# Mutating an antibody Fv against UPF0434 protein bsr0601

Our target is UPF0434 protein bsr0601: MNAPTERPETSVDPKLLEILVCPLTKGPLEFDSAKQELISRSAKLAYPIRDGIPIMLPEEARKID

Our starting Fv, numbered sequentially along each chain: VH: QVQLVQSGAEVKKPGASVKVSCKASGYTFTDDFLNWMRQAPGQGLEWMGWIDPDDGWKKYADKFQGRVTFTLDTSISTAYMELSRLRSDDTAVYYCARDEDLKGIPFAYWGQGTLVTVSS VL: DVVMTQSPLSLPVTLGQPASISCRSSQSLDPFGVPGTVHWYLQKPGQSPQLLIYKVSNRASGVPDRFSGSGSGTDFTLKISRVEAEDVGVYYCMQNHGSPFTFGQGTKLEIK

Folding the sequences together gives this model.
């Protein structure tokens, strides 16, 4: 038995609040379902979502030029 | 005060193109994304895409991909939306709108709208 | 695409009475804990849309405190505690959780 999806919205870990915004700019994120990315327009970075888990690390993000 | 002033109404035939301008004032043009929306007569609002005036980075709604082009002339703080291969169901009021990105506010300020009528 | 469904589409209200407008999304708008991505706009007769509420519950500058927003997941609500004549127009919810950004169909508020 495994419920590996992201943590429920109703039980917010303080670290999840940091994931809710761009870690560099604190700006909003836009979900791209086709590419499975969270896009920070303010940082020009696309953070990957792997197995339903956002990877909110700038070094893992795709640079948008 | 923030102001977005759009070009005047246009009448076009099917198959033509239209280019709508949106001149910004009252803020630094390159600071915030601009969006384009349209509203067919008696209908709701439809998002067409956004452009970053800082470097021209843009996103088009898939429905318009291949027909719409966003451009800029930063020397006069003006954004443009061009829609090609017009058809009668493109008749609408077209709006530009500015985000307030630091506050996370989409479409915080709107232009007055530009009526584009496509008729044979 | 995320479909935003408003209810009701027509809302006749007596002056001074409350009004409530529902907006429901076709998918959850906070599955990754992304901050509120539902916003409300009013289009008064003959005017461009104007911002009322952003990020679910924040009133835009100059918006009277009789307007409030709430919601999460798929269910969002705009409330007007006491309707005034100047509130007449079409109300739209909008999501910018993901592309394309989409609006509800609009709710036309009228004084009866």
């Amino acid at each position: 038995m495994n419920a590996p999806t992201e943590r429920p919205e109703t039980s917010v870990d303080p670290k999840l609040l940091e994931i809710l915004v761009c870690p560099l700019t604190k700006g909003p994120l836009e979900f791209d379902s086709a590419k499975q990315e969270l896009i920070s327009r303010s940082a020009k970075l696309a953070y990957p979502i792997r197995d339903g888990i956002p990877i909110m690390l700038p070094e893992e993000a795709r640079k948008i030029d | 005060q923030v102001q977005l002033v759009q070009s005047g109404a246009e009448v076009k035939k099917p198959g033509a193109s239209v280019k709508v301008s949106c001149k910004a004032s009252g803020y630094t043009f390159t600071d915030d994304f601009l969006n384009w929306m349209r509203q067919a007569p008696g209908q709701g609002l439809e998002w067409m895409g956004w452009i970053d005036p800082d470097d021209g980075w843009k996103k088009y709604a898939d429905k318009f991909q291949g027909r719409v082009t966003f451009t800029l002339d930063t020397s006069i703080s003006t954004a443009y939306m061009e829609l090609s291969r017009l058809r009668s169901d493109d008749t609408a009021v077209y709006y530009c709108a500015r985000d307030e990105d630091l506050k996370g506010i989409p479409f915080a300020y709107w232009g007055q709208g530009t009526l584009v009528t496509v008729s044979s | 695409d995320v479909v935003m469904t408003q209810s009701p589409l027509s809302l006749p209200v007596t002056l001074g009475q409350p009004a409530s407008i529902s907006c429901r999304s076709s998918q959850s708008l906070d599955p990754f804990g992304v901050p509120g991505t539902v916003h409300w706009y009013l289009q008064k007769p003959g005017q461009s849309p104007q911002l009322l509420i952003y990020k679910v519950s924040n009133r835009a500058s100059g918006v009277p405190d009789r307007f409030s927003g709430s919601g999460s997941g798929t269910d969002f609500t705009l409330k007007i505690s006491r309707v005034e004549a100047e509130d007449v127009g079409v109300y739209y919810c909008m999501q910018n959780h993901g592309s394309p950004f989409t609006f509800g169909q609009g709710t036309k508020l009228e004084i009866k």

Every structure and outcome here is a model's prediction, untested by experiment.

## VH phenylalanine 33 to methionine, VL aspartate 30 to leucine

We begin with these two mutations, and predicted binding is weaker. Neither the starting design nor this variant settles reliably on the target, so contacts cannot tell us why.

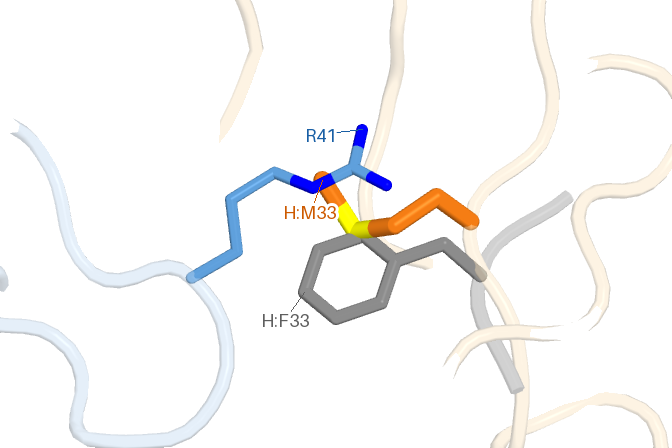
VH phenylalanine 33 to methionine, with the old side chain gray, the new one orange and target Arg41 blue. Here and below, any dashes link polar atoms that lie close in one sampled model; a bond that most other predictions lack is treated as absent in the text.

## VH tryptophan 50 to glutamine, VL proline 31 to asparagine

Introducing two amides is computed to be unfavorable. Again we have no trustworthy pose to interpret, and the starting design remains the incumbent, our best so far.

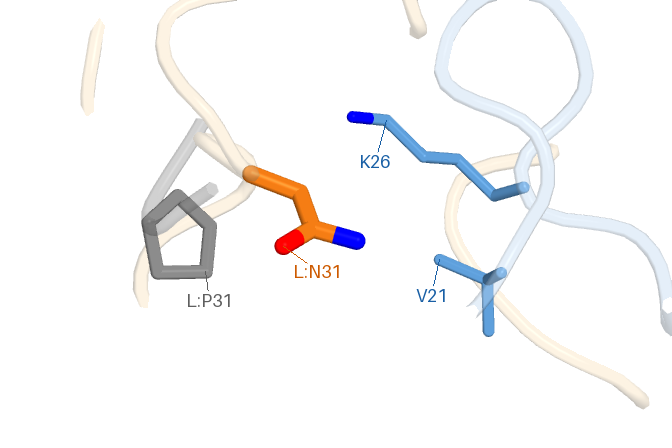
VL proline 31 to asparagine near target Val21 and Lys26, with the old binder superimposed on the new pose.

## VH aspartate 101 to glutamate

Lengthen this acid by one carbon, and computed binding goes up sharply. A credible pose appears, with VH Glu101 resting against target Pro28 and forming a salt bridge to target Arg41. The extra reach plausibly lets it do both. This becomes the incumbent.

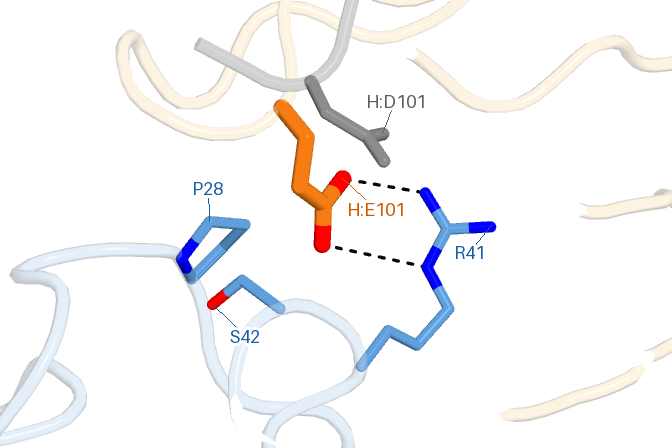
VH aspartate 101 to glutamate, with target Pro28, Arg41 and Ser42.

## VL histidine 97 to leucine, VL phenylalanine 101 to tyrosine

This CDR-L3 pair comes out ahead in the prediction. VL Leu97 keeps the histidine's packing and backbone hydrogen bond with target Phe31. Where phenylalanine only grazes target Glu30, VL Tyr101 packs against it and makes a hydrogen bond, presumably through its hydroxyl. Meanwhile, VL Val34 gains contact with target Leu38, and VL Ser99 loses its hydrogen bonds to target Glu30. We keep both mutations, unable to divide the credit.

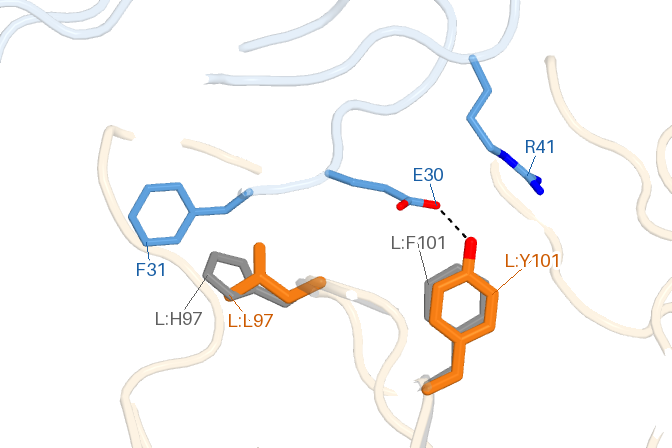
VL histidine 97 to leucine and phenylalanine 101 to tyrosine, with target Glu30, Phe31 and Arg41.

## VH phenylalanine 33 to leucine

With leucine here, predicted binding is much weaker. The incumbent's ring lies against target Arg41, while the variant has no dependable pose. A flat, unsubstituted ring probably suits this spot better than a branched chain does.

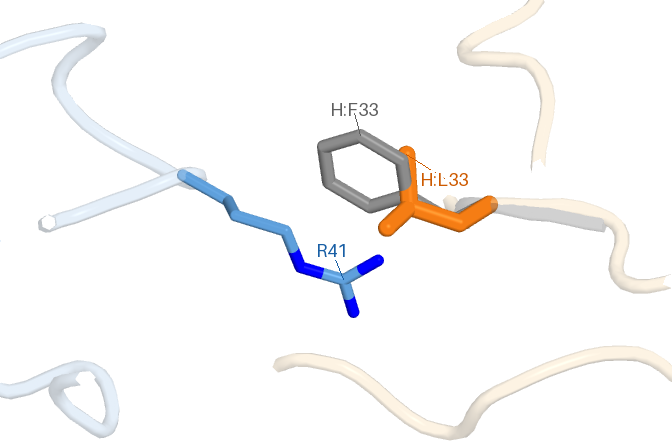
VH phenylalanine 33 to leucine, overlaid on the incumbent's pose beside target Arg41.

## VL valine 34 to leucine, VL glycine 98 to glutamine

Enlarging both residues is predicted to be helpful. VL Leu34 keeps contact with target Leu20 and trades target Leu38 for Leu29. VL Gln98 packs against target Phe31, which glycine hardly reaches. Fuller coverage of this hydrophobic surface may explain the gain, and both mutations join the incumbent.

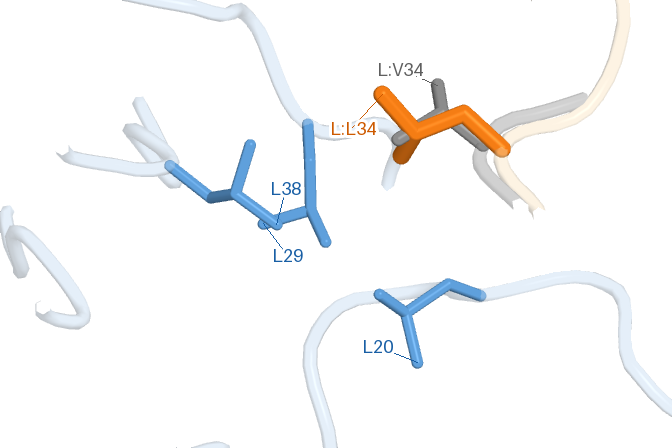
VL valine 34 to leucine, with target Leu20, Leu29 and Leu38.

## VH glutamate 101 to aspartate, VL proline 35 to isoleucine

Computed binding goes down with this pair. VH Asp101 retains the salt bridge to target Arg41 but loses packing against it and target Pro28. VL Ile35 still meets target Ile19, and VL Tyr101 gains a hydrogen bond to target Arg41. The lost packing is our likeliest explanation, consistent with the earlier preference for glutamate.

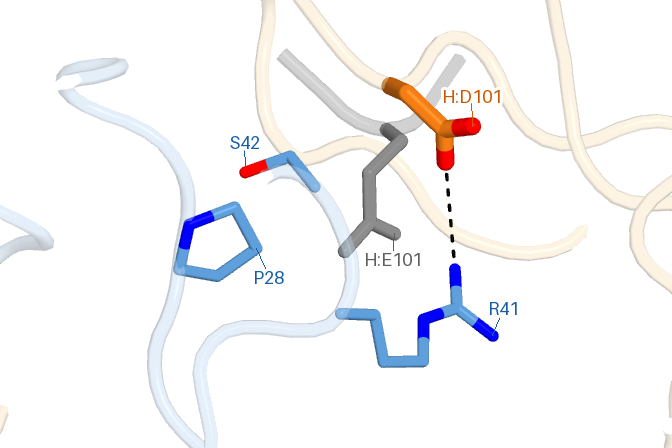
VH glutamate 101 to aspartate, with target Pro28, Arg41 and Ser42.

## VH tryptophan 50 to glycine

Removing this side chain is predicted to be very harmful. The incumbent's indole leans on target Arg41, and without it the model cannot place the antibody reliably. That arginine seems to need this aromatic neighbor too.

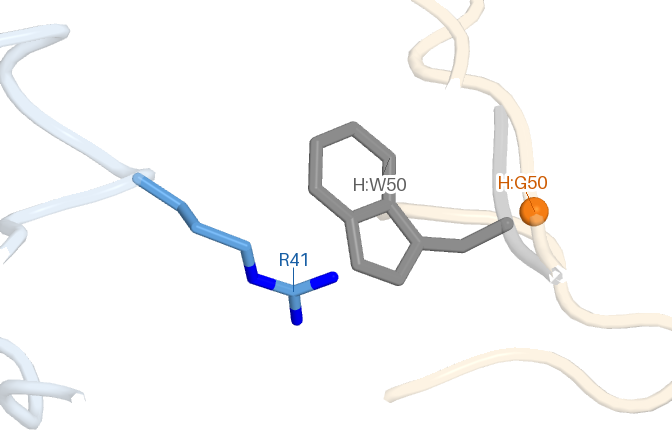
VH tryptophan 50 to glycine, overlaid on the incumbent's pose beside target Arg41.

## VH phenylalanine 33 to tyrosine

Add one hydroxyl, and the variant comes out far behind in the prediction. We keep the ring that meets target Arg41 in the incumbent, yet the pose becomes uncertain. Aromaticity alone is apparently insufficient; perhaps the hydroxyl lacks room or a partner.

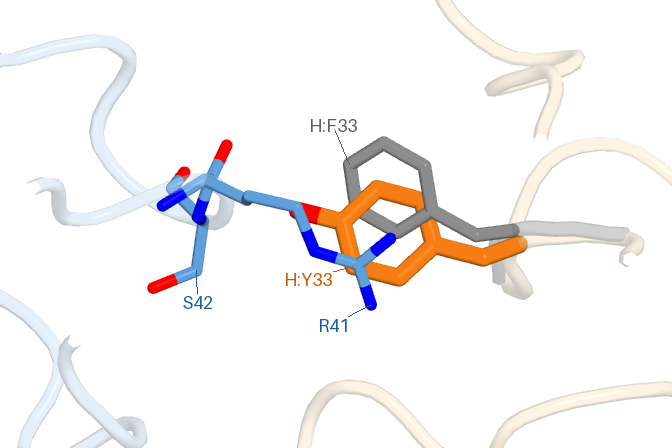
VH phenylalanine 33 to tyrosine, overlaid on the incumbent's pose beside target Arg41 and Ser42.

## VL aspartate 30 to isoleucine, VL glycine 33 to aspartate

Moving the acid along CDR-L1 is computed to be unfavorable. VL position 30 has no lasting target contact either way, and VL position 33 keeps its backbone hydrogen bond to target Leu20. The contacts leave this result unexplained.

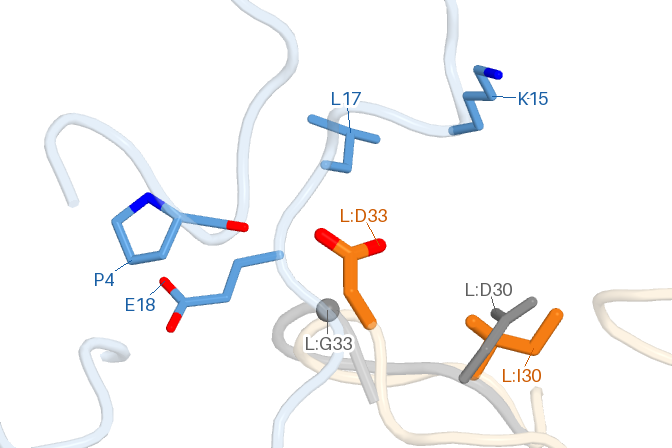
VL aspartate 30 to isoleucine and glycine 33 to aspartate, with target Pro4, Lys15, Leu17 and Glu18.

## VH phenylalanine 33 to leucine, VH aspartate 99 to threonine

Here computed binding goes down steeply, and no reliable pose remains. Both original residues engage target Arg41, the ring by packing and the acid through a salt bridge. The leucine alone already causes a large predicted loss, so we cannot judge the threonine separately.

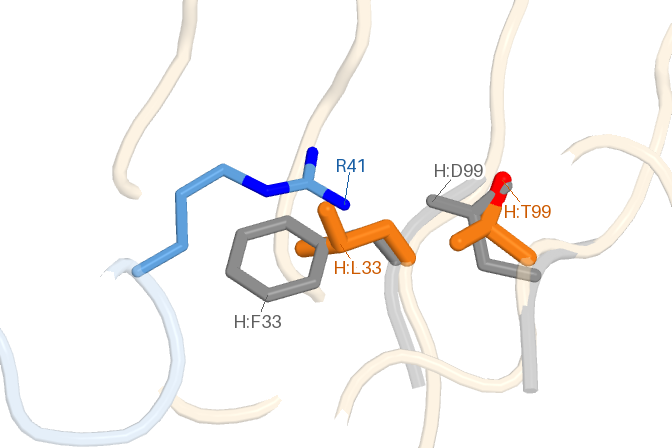
VH phenylalanine 33 to leucine and aspartate 99 to threonine, overlaid on the incumbent's pose beside target Arg41.

## VL phenylalanine 32 to leucine

Predicted binding is weaker with leucine here. The phenylalanine spans target Phe31, Ile49, Gly52 and Pro54, whereas leucine misses the glycine. The broader ring probably fills this patch better.

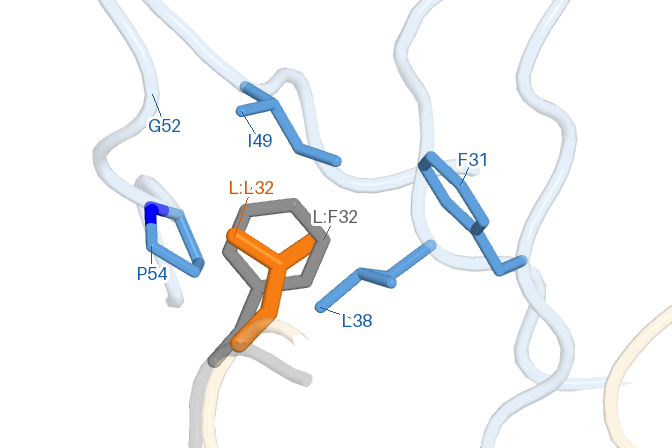
VL phenylalanine 32 to leucine, with target Phe31, Leu38, Ile49, Gly52 and Pro54.

## VH aspartate 99 to proline, VL leucine 34 to arginine

This combination is computed to be strongly unfavorable. Proline gives up the salt bridge to target Arg41. VL Arg34 leaves target Leu29 and lies along target Glu18, Ile19 and Leu20. Next door, VL Gly33 loses its backbone hydrogen bond to target Leu20, and VL Pro35 comes off target Ile19. VL Ser99 regains its hydrogen bonds to target Glu30, apparently too little to compensate. Either mutation could contribute to the loss.

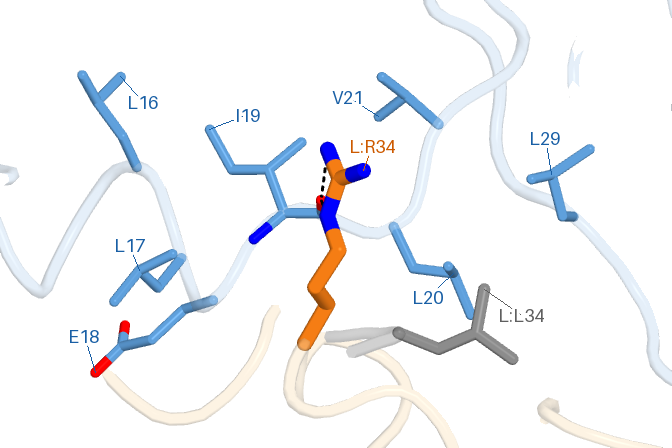
VL leucine 34 to arginine, with target residues including Glu18, Ile19, Leu20 and Leu29.

## VH leucine 102 to aspartate, VL proline 35 to threonine

Making both positions more polar is predicted to be harmful. VH Leu102 brushes target Thr25, Lys26, Gly27 and Ser42, but aspartate holds no consistent contact. VL Thr35 only skims target Ile19, where proline packs, and VH Glu101 slips off target Pro28. These small packing losses may add up.

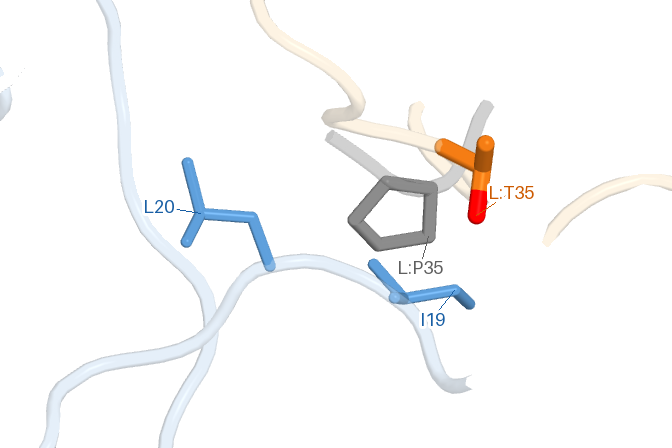
VL proline 35 to threonine, with target Ile19 and Leu20.

## VH glutamate 101 to tyrosine

Swap the acid for a ring, and the variant comes out behind in the prediction. Tyrosine rests against target Pro28, Arg41 and Ser42 and hydrogen-bonds to the backbone of the first two. VL Gln98 even adds a hydrogen bond to target Ser33. But the glutamate's salt bridge is gone, suggesting that charge pairing here outweighs the new contacts.

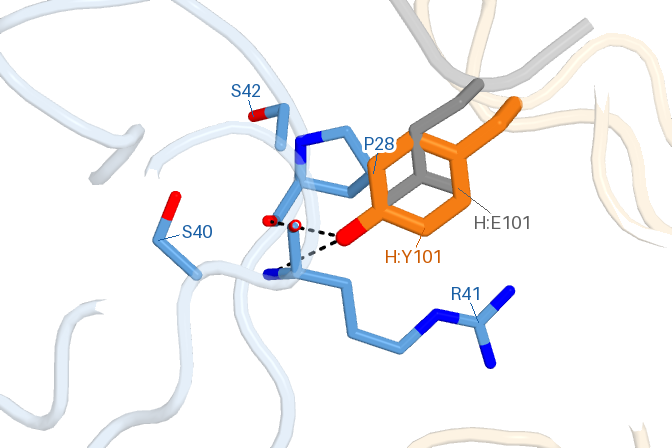
VH glutamate 101 to tyrosine, with target Pro28, Ser40, Arg41 and Ser42.

## VL phenylalanine 32 to leucine, VL leucine 34 to valine

When we shrink both side chains, predicted binding is weaker. VL Leu32 keeps target Phe31 and Ile49 but loses Gly52 and Pro54. VL Val34 keeps target Leu29 and exchanges Leu20 for Leu38. Once more, this hydrophobic surface seems to prefer the larger residues.

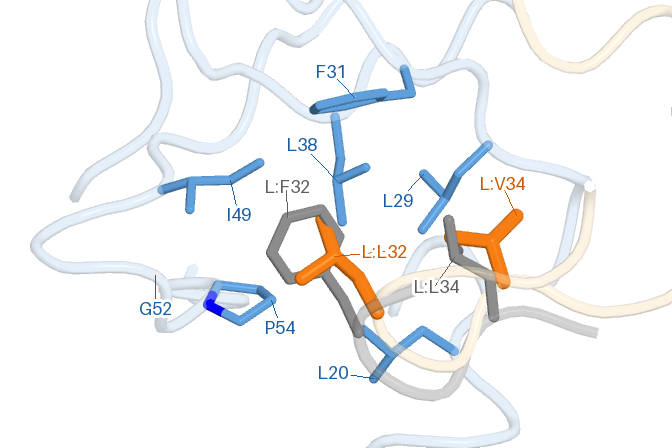
VL phenylalanine 32 to leucine and leucine 34 to valine, with target Leu20, Leu29, Phe31, Leu38, Ile49, Gly52 and Pro54.

## VH aspartate 99 to proline

On its own, this mutation is predicted to be very harmful. We remove an acid that pairs with target Arg41, and the antibody's placement becomes doubtful. Proline may also distort CDR-H3, so we cannot separate lost charge from altered loop shape.

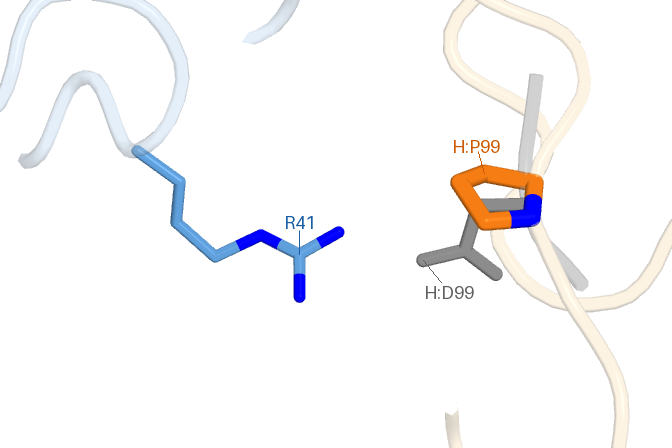
VH aspartate 99 to proline, overlaid on the incumbent's pose beside target Arg41.

## The final design and what the predictions favor

Our best design carries five mutations, giving VH Glu101 and VL Leu34, Leu97, Gln98 and Tyr101. Its predicted binding is much stronger than the start's, and its interface is modelled with confidence.

Here is its sequence: VH: QVQLVQSGAEVKKPGASVKVSCKASGYTFTDDFLNWMRQAPGQGLEWMGWIDPDDGWKKYADKFQGRVTFTLDTSISTAYMELSRLRSDDTAVYYCARDEELKGIPFAYWGQGTLVTVSS VL: DVVMTQSPLSLPVTLGQPASISCRSSQSLDPFGLPGTVHWYLQKPGQSPQLLIYKVSNRASGVPDRFSGSGSGTDFTLKISRVEAEDVGVYYCMQNLQSPYTFGQGTKLEIK

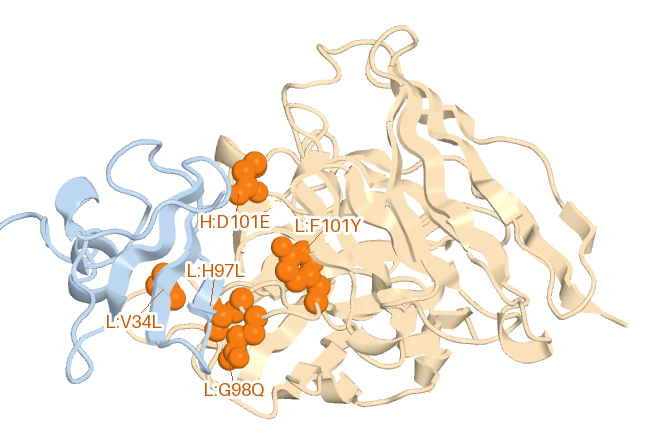
The final complex, with the target pale blue, the antibody pale orange and the mutated side chains as orange spheres.

So what does this target want? Above all, the predictions favor surrounding target Arg41 with two rings, VH Phe33 and Trp50, and two acids, VH Asp99 and Glu101, the latter long enough to pack against target Pro28. Nearby, VH Asp55 pairs with target Lys44, and VH Trp57 covers target Arg41, Lys44 and Ile64, though no variant tests either.

In VL, they favor large hydrophobic side chains: Phe32 on the patch around target Phe31 and Ile49, and Leu34 against target Leu20 and Leu29. VL Gly33 supplies a backbone hydrogen bond, and VL Pro35 covers target Ile19. VL Leu97 and Gln98 meet target Phe31, while VL Tyr101 offers target Glu30 a hydrogen bond, though these three and Leu34 earn their places only in paired mutations.

The predictions argue against removing either acid at target Arg41, replacing its aromatic neighbors, even with tyrosine at VH position 33, and making the hydrophobic contacts of CDR-L1 smaller or more polar.